Q: The target is a ferroxidase from Tremellomycetes fungi, possibly a single domain of it: MTTEEYERVSERDMDTLHENLEILCEDFGQGDWEVEYSSGVMNLTIPSHGTYVINKQPPNQQIWISSPVSGPSRFDYVGSEEEGRWVHHRRPEVKLGELLDSEMREILSSEGVDGKEWAGTGLR

The starting binder is a nanobody: QVQLQESGGGLVQAGGSLRLSCVASGRLDDNYAMVWFRQAPGKERKFVAAILGTIINYAESVKGRFTISRDNAKNTVHLQMNSLKPEDTAVYYCHSDHLLEDLEYWGKGTQVTVSS

Backbone model:
Amino acid sequence: MTTEEYERVSERDMDTLHENLEILCEDFGQGDWEVEYSSGVMNLTIPSHGTYVINKQPPNQQIWISSPVSGPSRFDYVGSEEEGRWVHHRRPEVKLGELLDSEMREILSSEGVDGKEWAGTGLR
Amino acid sequence: QVQLQESGGGLVQAGGSLRLSCVASGRLDDNYAMVWFRQAPGKERKFVAAILGTIINYAESVKGRFTISRDNAKNTVHLQMNSLKPEDTAVYYCHSDHLLEDLEYWGKGTQVTVSS
């Protein structure tokens, strides 16, 4: 994957993620959930569970996350620009979008909120 | 190449404390995420705590009871475990993952048993 292709897909998907996590915080948070995205670094603060850190990693063409649920992980973009997915670097059955969707809905359930009402991260 | 060795496990009564150590044979800089996992018999390995530079995360089940810390001068990561419960019984594994390189290391684990 070229540097230009990486920048397009990673920025598109980080922007999509940011937008949908803003919806998560606004519509389902307890007033003290926050998400910020600046300079390739995204922080989602959930006071009851901790902070997700989600970073672009251009040298390796990866997205890196630190999850208070599952710990740190790295993801490679696999497939075409239009149809590809972020796949866990060591566990190809794990996709970034599905992992985050699952973890956020689990957190919402623990807060007594039906996680199905949230449309998800928007990532494949 | 890094080798990880855990120590400090043992048998303790509920409400007690243990301090786990993970010593690395090679230099650990701030580009390594250092992680504690645990695995109870017949169950999947589960995340406990992680430290990467100033970023520290805990699993919800241990937050407020466990503290992860790092001493780069001694190539050591610690897990201070307070207010232990029987459900904390597991083999505890030290794990390192380098942010920029394809370098992952696991320790052999140390047994923690919490009796009621």
């Amino acid at each position: 994957m070229t540097t230009e292709e990486y920048e397009r897909v990673s920025e598109r998907d980080m922007d999509t993620l940011h937008e949908n996590l803003e919806i998560l915080c606004e519509d389902f948070g307890q007033g003290d959930w926050e998400v910020e995205y600046s300079s390739g670094v995204m922080n989602l603060t959930i006071p009851s569970h901790g902070t997700y850190v989600i970073n672009k990693q251009p040298p390796n063409q990866q997205i890196w996350i630190s999850s208070p649920v599952s710990g740190p992980s790295r993801f490679d973009y696999v497939g075409s620009e239009e149809e590809g997915r972020w796949v866990h670097h060591r566990r190809p059955e794990v996709k970034l979008g599905e992992l985050l969707d699952s973890e956020m809905r689990e957190i919402l359930s623990s807060e007594g909120v039906d996680g199905k009402e949230w449309a998800g991260t928007g990532l494949r | 190449q890094v080798q990880l060795q855990e120590s400090g496990g043992g048998l303790v009564q509920a409400g007690g404390s243990l301090r786990l150590s993970c010593v690395a044979s090679g230099r650990l800089d701030d580009n390594y995420a250092m992680v504690w996992f645990r695995q109870a018999p017949g169950k999947e390995r589960k995340f406990v705590a992680a430290i990467l530079g100033t970023i520290i995360n805990y699993a919800e089940s241990v937050k407020g009871r466990f503290t992860i810390s790092r001493d780069n001068a001694k190539n050591t990561v610690h897990l201070q475990m307070n207010s232990l419960k029987p459900e904390d019984t597991a083999v505890y594994y030290c794990h390192s993952d380098h942010l920029l390189e394809d370098l992952e290391y696991w320790g052999k684990g140390t047994q923690v048993t919490v009796s009621s």

Where does it sit?

A: It covers a patch of strands and loops, where the target's W64 and P72 offer nonpolar surface and its R74 and R90 offer positive charge. Numbering runs sequentially along each chain, without an antibody scheme. All structures and binding changes here are computed predictions, not measurements.

Q: What does H98F do in the binder's CDR3?

A: It is predicted to be deleterious. H98 only grazes the target's R74, yet with phenylalanine the nanobody cannot be placed reliably. So faint a contact does not explain the loss.

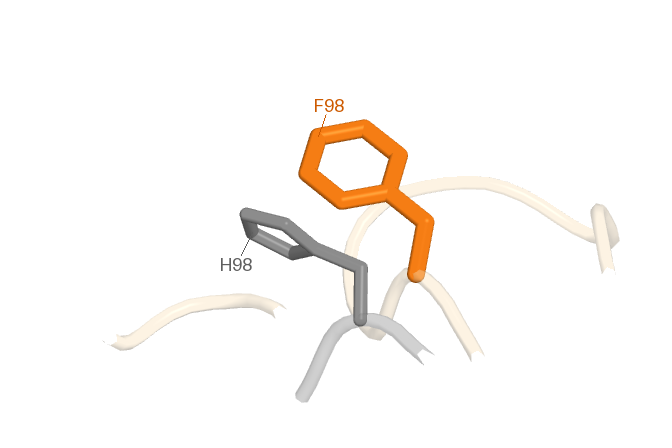
H98F, with no target residue near enough to draw; close-ups show old side chains in gray, new ones in orange and target residues in blue. Dashes in these pictures mark polar contacts in a single prediction; some don't hold up in repeat predictions, and the text doesn't count them.

Q: And A33Y in CDR1?

A: The prediction is neutral. Alanine hardly reaches the target's P72, whereas tyrosine lies against both P72 and W64. There seems to be room for a ring, but filling it brings no clear gain, and the swap is not kept.

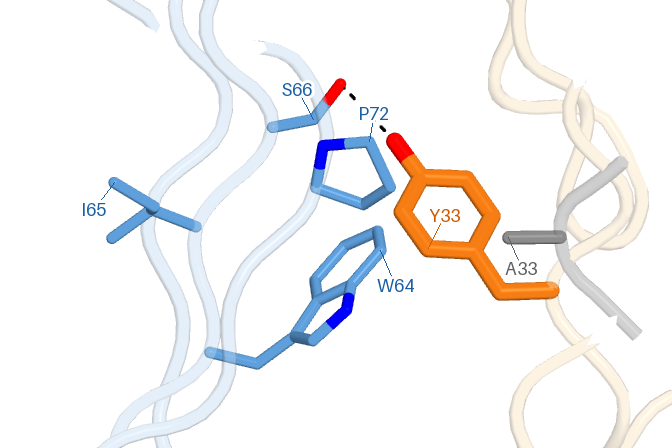
A33Y beside the target's W64, S66 and P72.

Q: What about A33I/D97P/L99F, across CDR1 and CDR3?

A: This variant is predicted to be deleterious. Beforehand, D97 forms salt bridges with the target's R74 and R90, and L99 rests on its W64. Afterwards, no dependable pose emerges. Proline removes the charge and restricts the backbone, but any of the swaps could be responsible.

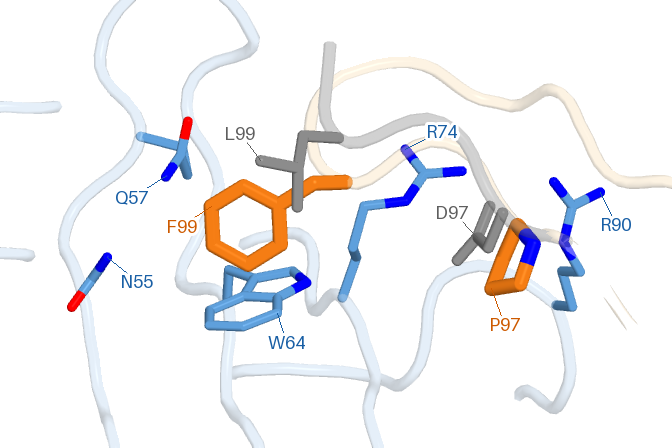
L99F and D97P overlaid on the earlier pose, with the target's W64, R74 and R90.

Q: How does N57R/L100Y/E101W fare, in CDR2 and CDR3?

A: It is predicted to be deleterious, leaving the nanobody's placement uncertain. N57 originally hydrogen-bonds to the target's S66 and T51 backbone, while L100 bonds to its N60 through the main chain and E101 has little contact. Arginine may be too long to replace asparagine, though its effect is not isolated.

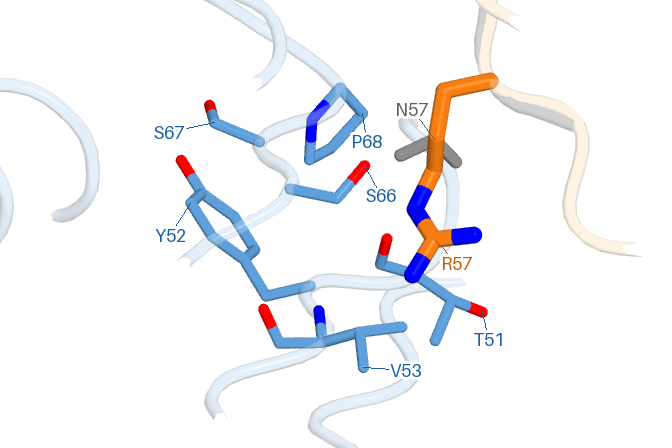
N57R overlaid on the earlier pose, among the target's T51, S66 and P68.

Q: What happens with I55V in CDR2?

A: That swap is predicted to be neutral and is not carried forward. Both side chains lean on the target's V53, suggesting that isoleucine's extra carbon adds little.

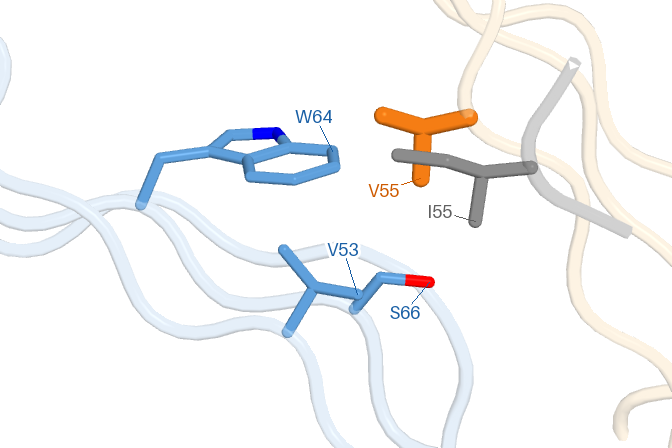
I55V with the target's V53, W64 and S66.

Q: And D97I in CDR3?

A: Its predicted effect is neutral, so aspartate stays. The salt bridges to the target's R74 and R90 give way to packing against its P72. Nonpolar contact may roughly repay the lost charge pairing.

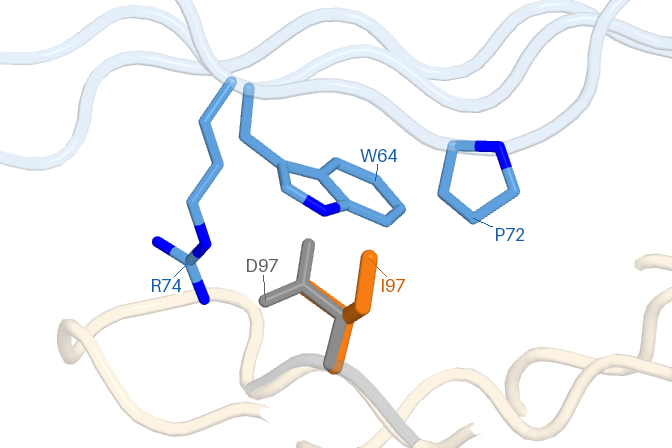
D97I near the target's W64, P72 and R74, with the old binder overlaid on the new pose.

Q: What does N57E/D97Y give?

A: The pair is predicted to be deleterious. It replaces both the asparagine that bonds to the target's T51 and S66 and the aspartate that pairs with its arginines. Without a trustworthy pose, there are no new contacts to show which matters more.

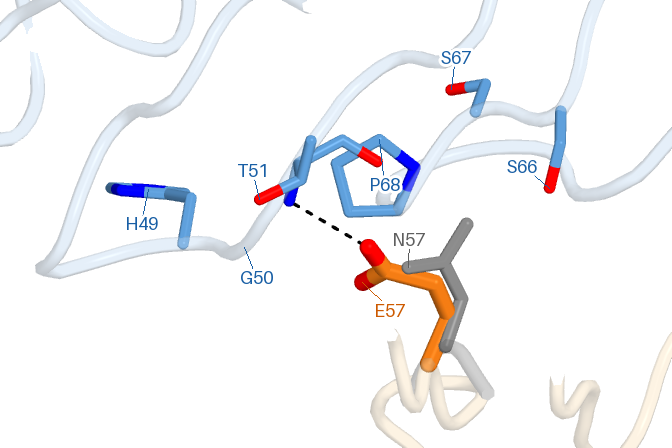
N57E beside the target's H49, T51, S66 and P68.

Q: How about L100D in CDR3?

A: It is predicted to be deleterious, and the starting sequence remains the working design. L100 uses its backbone to bond to the target's N60, which aspartate could also do in principle, yet no convincing complex results. A small, charged side chain may be unwelcome here.

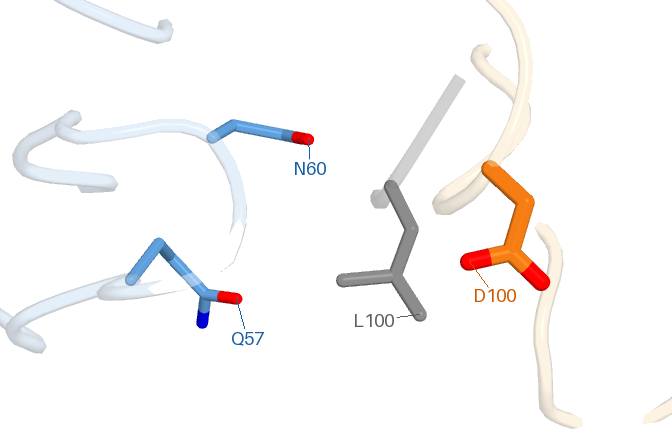
L100D overlaid on the earlier pose, near the target's Q57 and N60.

Q: What comes of L99P/L100Y?

A: This variant is predicted to be strongly beneficial and becomes the working design. Both leucines made backbone hydrogen bonds to the target's N60. Now P99 bonds through its backbone to the target's Q57 while still covering W64, and Y100 lies against the target's N55. The binder's A33, F37 and I55 gain packing on the target's W64, P72 and T51, respectively, although N57 loses its bond to S66 and D97 its bridge to R90. Proline may stiffen the loop in a shape that fits, but neither swap can take sole credit.

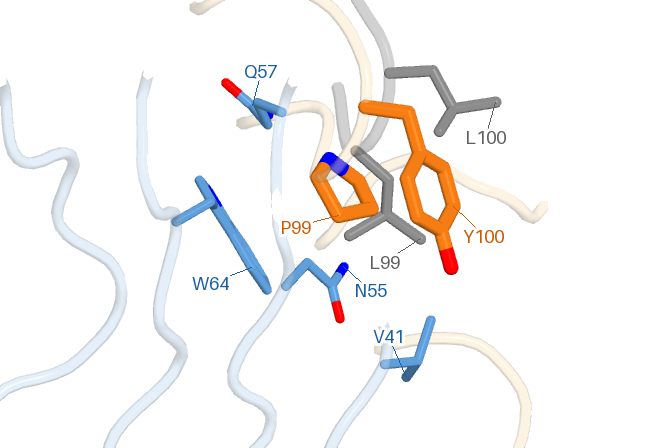
L99P/L100Y with the target's N55, Q57 and W64, the old binder overlaid on the new pose.

Q: From there, what does I55P/E101D do?

A: It is predicted to be strongly deleterious. I55 rests on the target's T51 and V53, and E101's backbone bonds to its R74, but neither replacement holds a lasting contact, and the nanobody shifts. Proline may distort CDR2, though the shorter acid could contribute too.

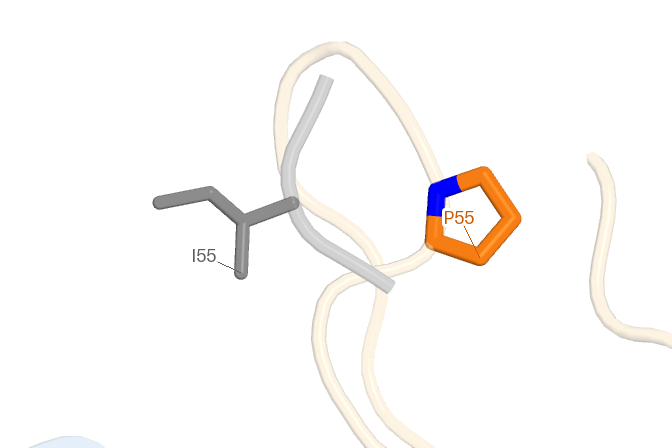
I55P, with the old binder overlaid on the new pose and no target residue near enough to draw.

Q: And N57R/Y58F/E101L?

A: The prediction is strongly deleterious, with no credible placement on the target. In the working design, N57 bonds to the target's T51 backbone and touches P68, Y58 only brushes the surface, and E101 supplies its backbone bond. Every variant replacing N57 has fared poorly, which hints that its compact amide matters, but each carries other swaps.

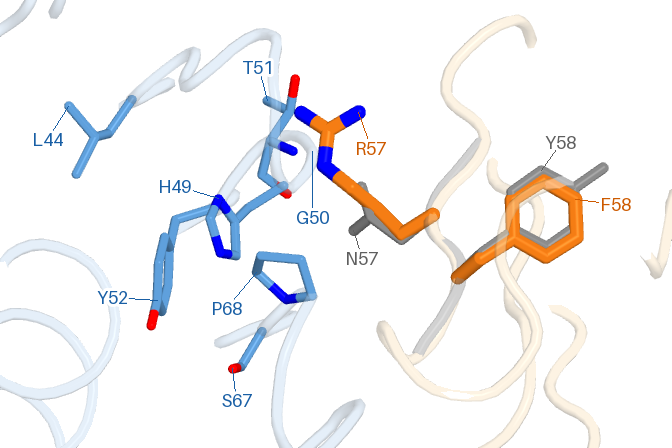
N57R and Y58F overlaid on the earlier pose, with the target's H49, T51 and P68.

Q: What is the effect of Y100D?

A: It is predicted to be strongly deleterious. Tyrosine's packing on the target's N55 disappears, and aspartate scarcely reaches its N60. The nanobody moves, giving up the packing that A33, F37 and I55 had gained. Together with L100D, this suggests that position 100 suits a bulky, uncharged residue better than a short acid.

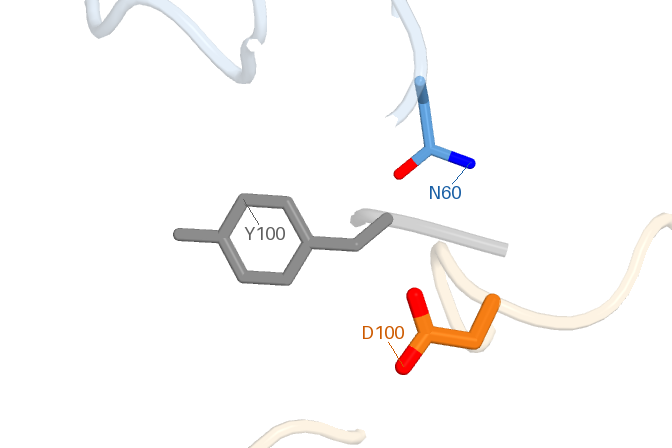
Y100D near the target's N60, with the old binder overlaid on the new pose.

Q: What about E101R in CDR3?

A: This swap is predicted to be beneficial and joins the working design. Either residue bonds through its backbone to the target's R74, and Y100 actually loses its packing on the target's N55, so the contacts do not explain the gain. Arginine forms no new salt bridge.

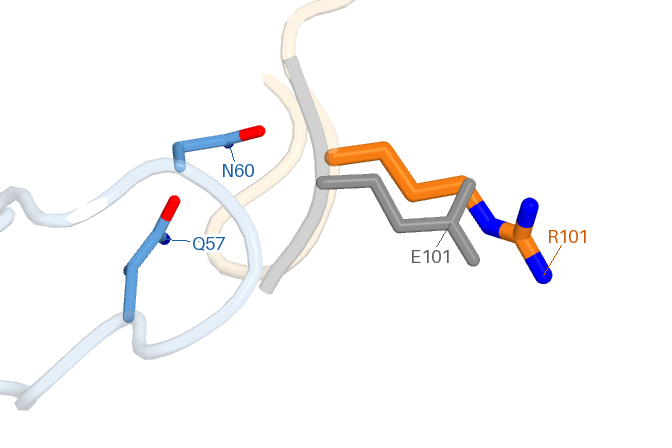
E101R with the target's Q57 and N60.

Q: How does L52I/D97V turn out, in CDR2 and CDR3?

A: Together they are predicted to be strongly deleterious. Position 52 still touches the target's W64. Valine keeps contact with its P72 but loses aspartate's hydrogen bond to W64 and salt bridge to R74. Since D97I was neutral earlier, these polar contacts may matter more with the altered loop, or isoleucine's different branching at 52 may be costly.

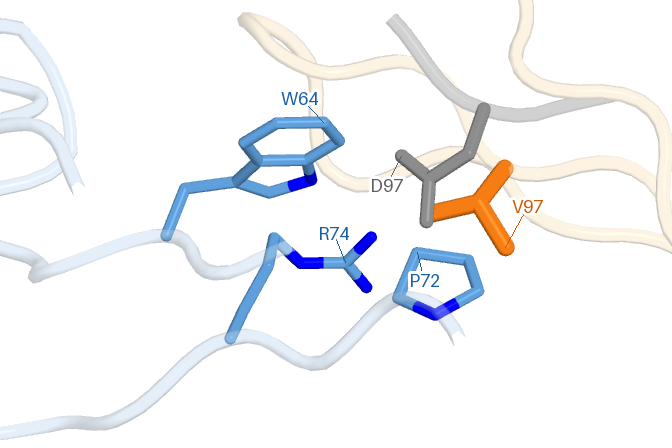
D97V beside the target's W64, P72 and R74.

Q: And D97E?

A: Glutamate is predicted to be deleterious, so the working design is unchanged. Like aspartate, it hydrogen-bonds to the target's W64, touches P72 and pairs with R74, and the binder's Y100 even regains the target's N55. The contacts offer no reason for the decline.

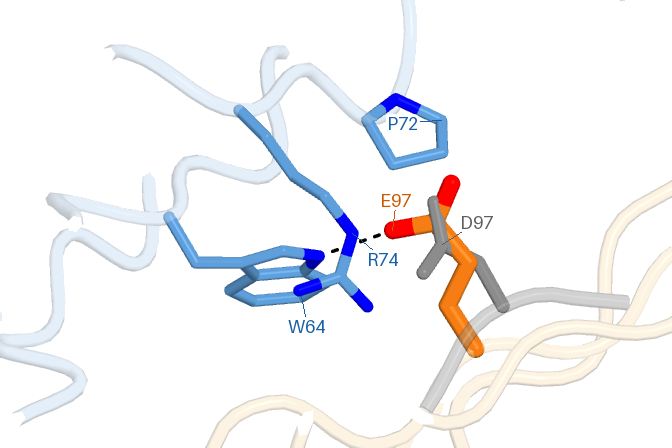
D97E with the target's W64, P72 and R74.

Q: What does A33I/T54S/D97E do, with a swap in each CDR?

A: The combination is predicted to be beneficial and is kept. I33 meets the target's W64 as alanine did, position 54 has no stable target contact before or after, and E97 retains aspartate's partners. Because D97E alone was deleterious, the gain appears to need one or both companions. Isoleucine may fit more snugly against the tryptophan, but no variant isolates that effect.

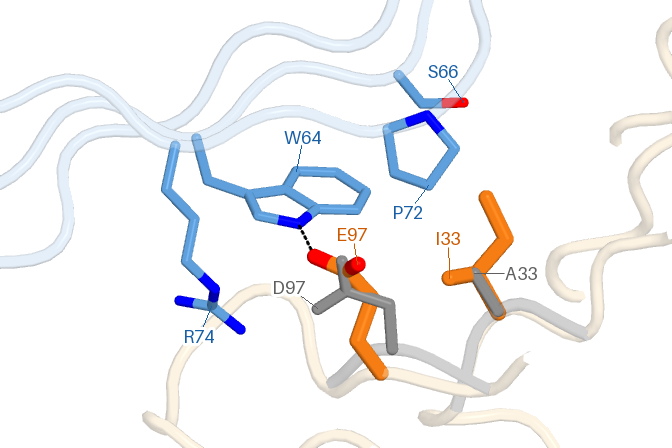
D97E and A33I with the target's W64, S66, P72 and R74.

Q: Which design is best overall?

A: The one carrying A33I/T54S/D97E/L99P/L100Y/E101R, predicted to be far better than the start: QVQLQESGGGLVQAGGSLRLSCVASGRLDDNYIMVWFRQAPGKERKFVAAILGSIINYAESVKGRFTISRDNAKNTVHLQMNSLKPEDTAVYYCHSEHPYRDLEYWGKGTQVTVSS

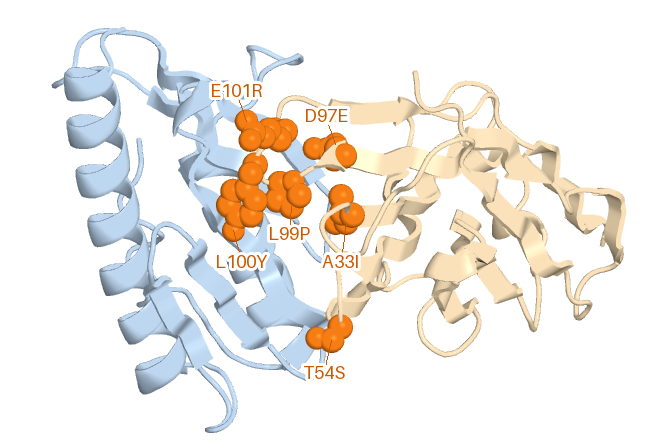
The whole final complex, with the target pale blue, the binder pale orange and side chains that differ from the start as orange spheres.

Q: What does this target want from a binder?

A: The predictions favor nonpolar cover for the target's W64 from I33 and P99, for its P72 from V35, and for its loop around P68 from framework residue F47. In CDR2, they favor an aliphatic residue at 55 and retaining N57 against the target's T51. In CDR3, they favor P99 paired with Y100, arginine at 101, and a backbone that can hydrogen-bond to the target's Q57 and R74. Acids at 97 and 104 meet the target's R74 and R90, with glutamate at 97 favored only alongside A33I/T54S.

They argue against aspartate at 100 and phenylalanine at 98. Replacing N57, putting proline at 55 or 97, and L52I/D97V also look risky, though that evidence comes only from combined swaps.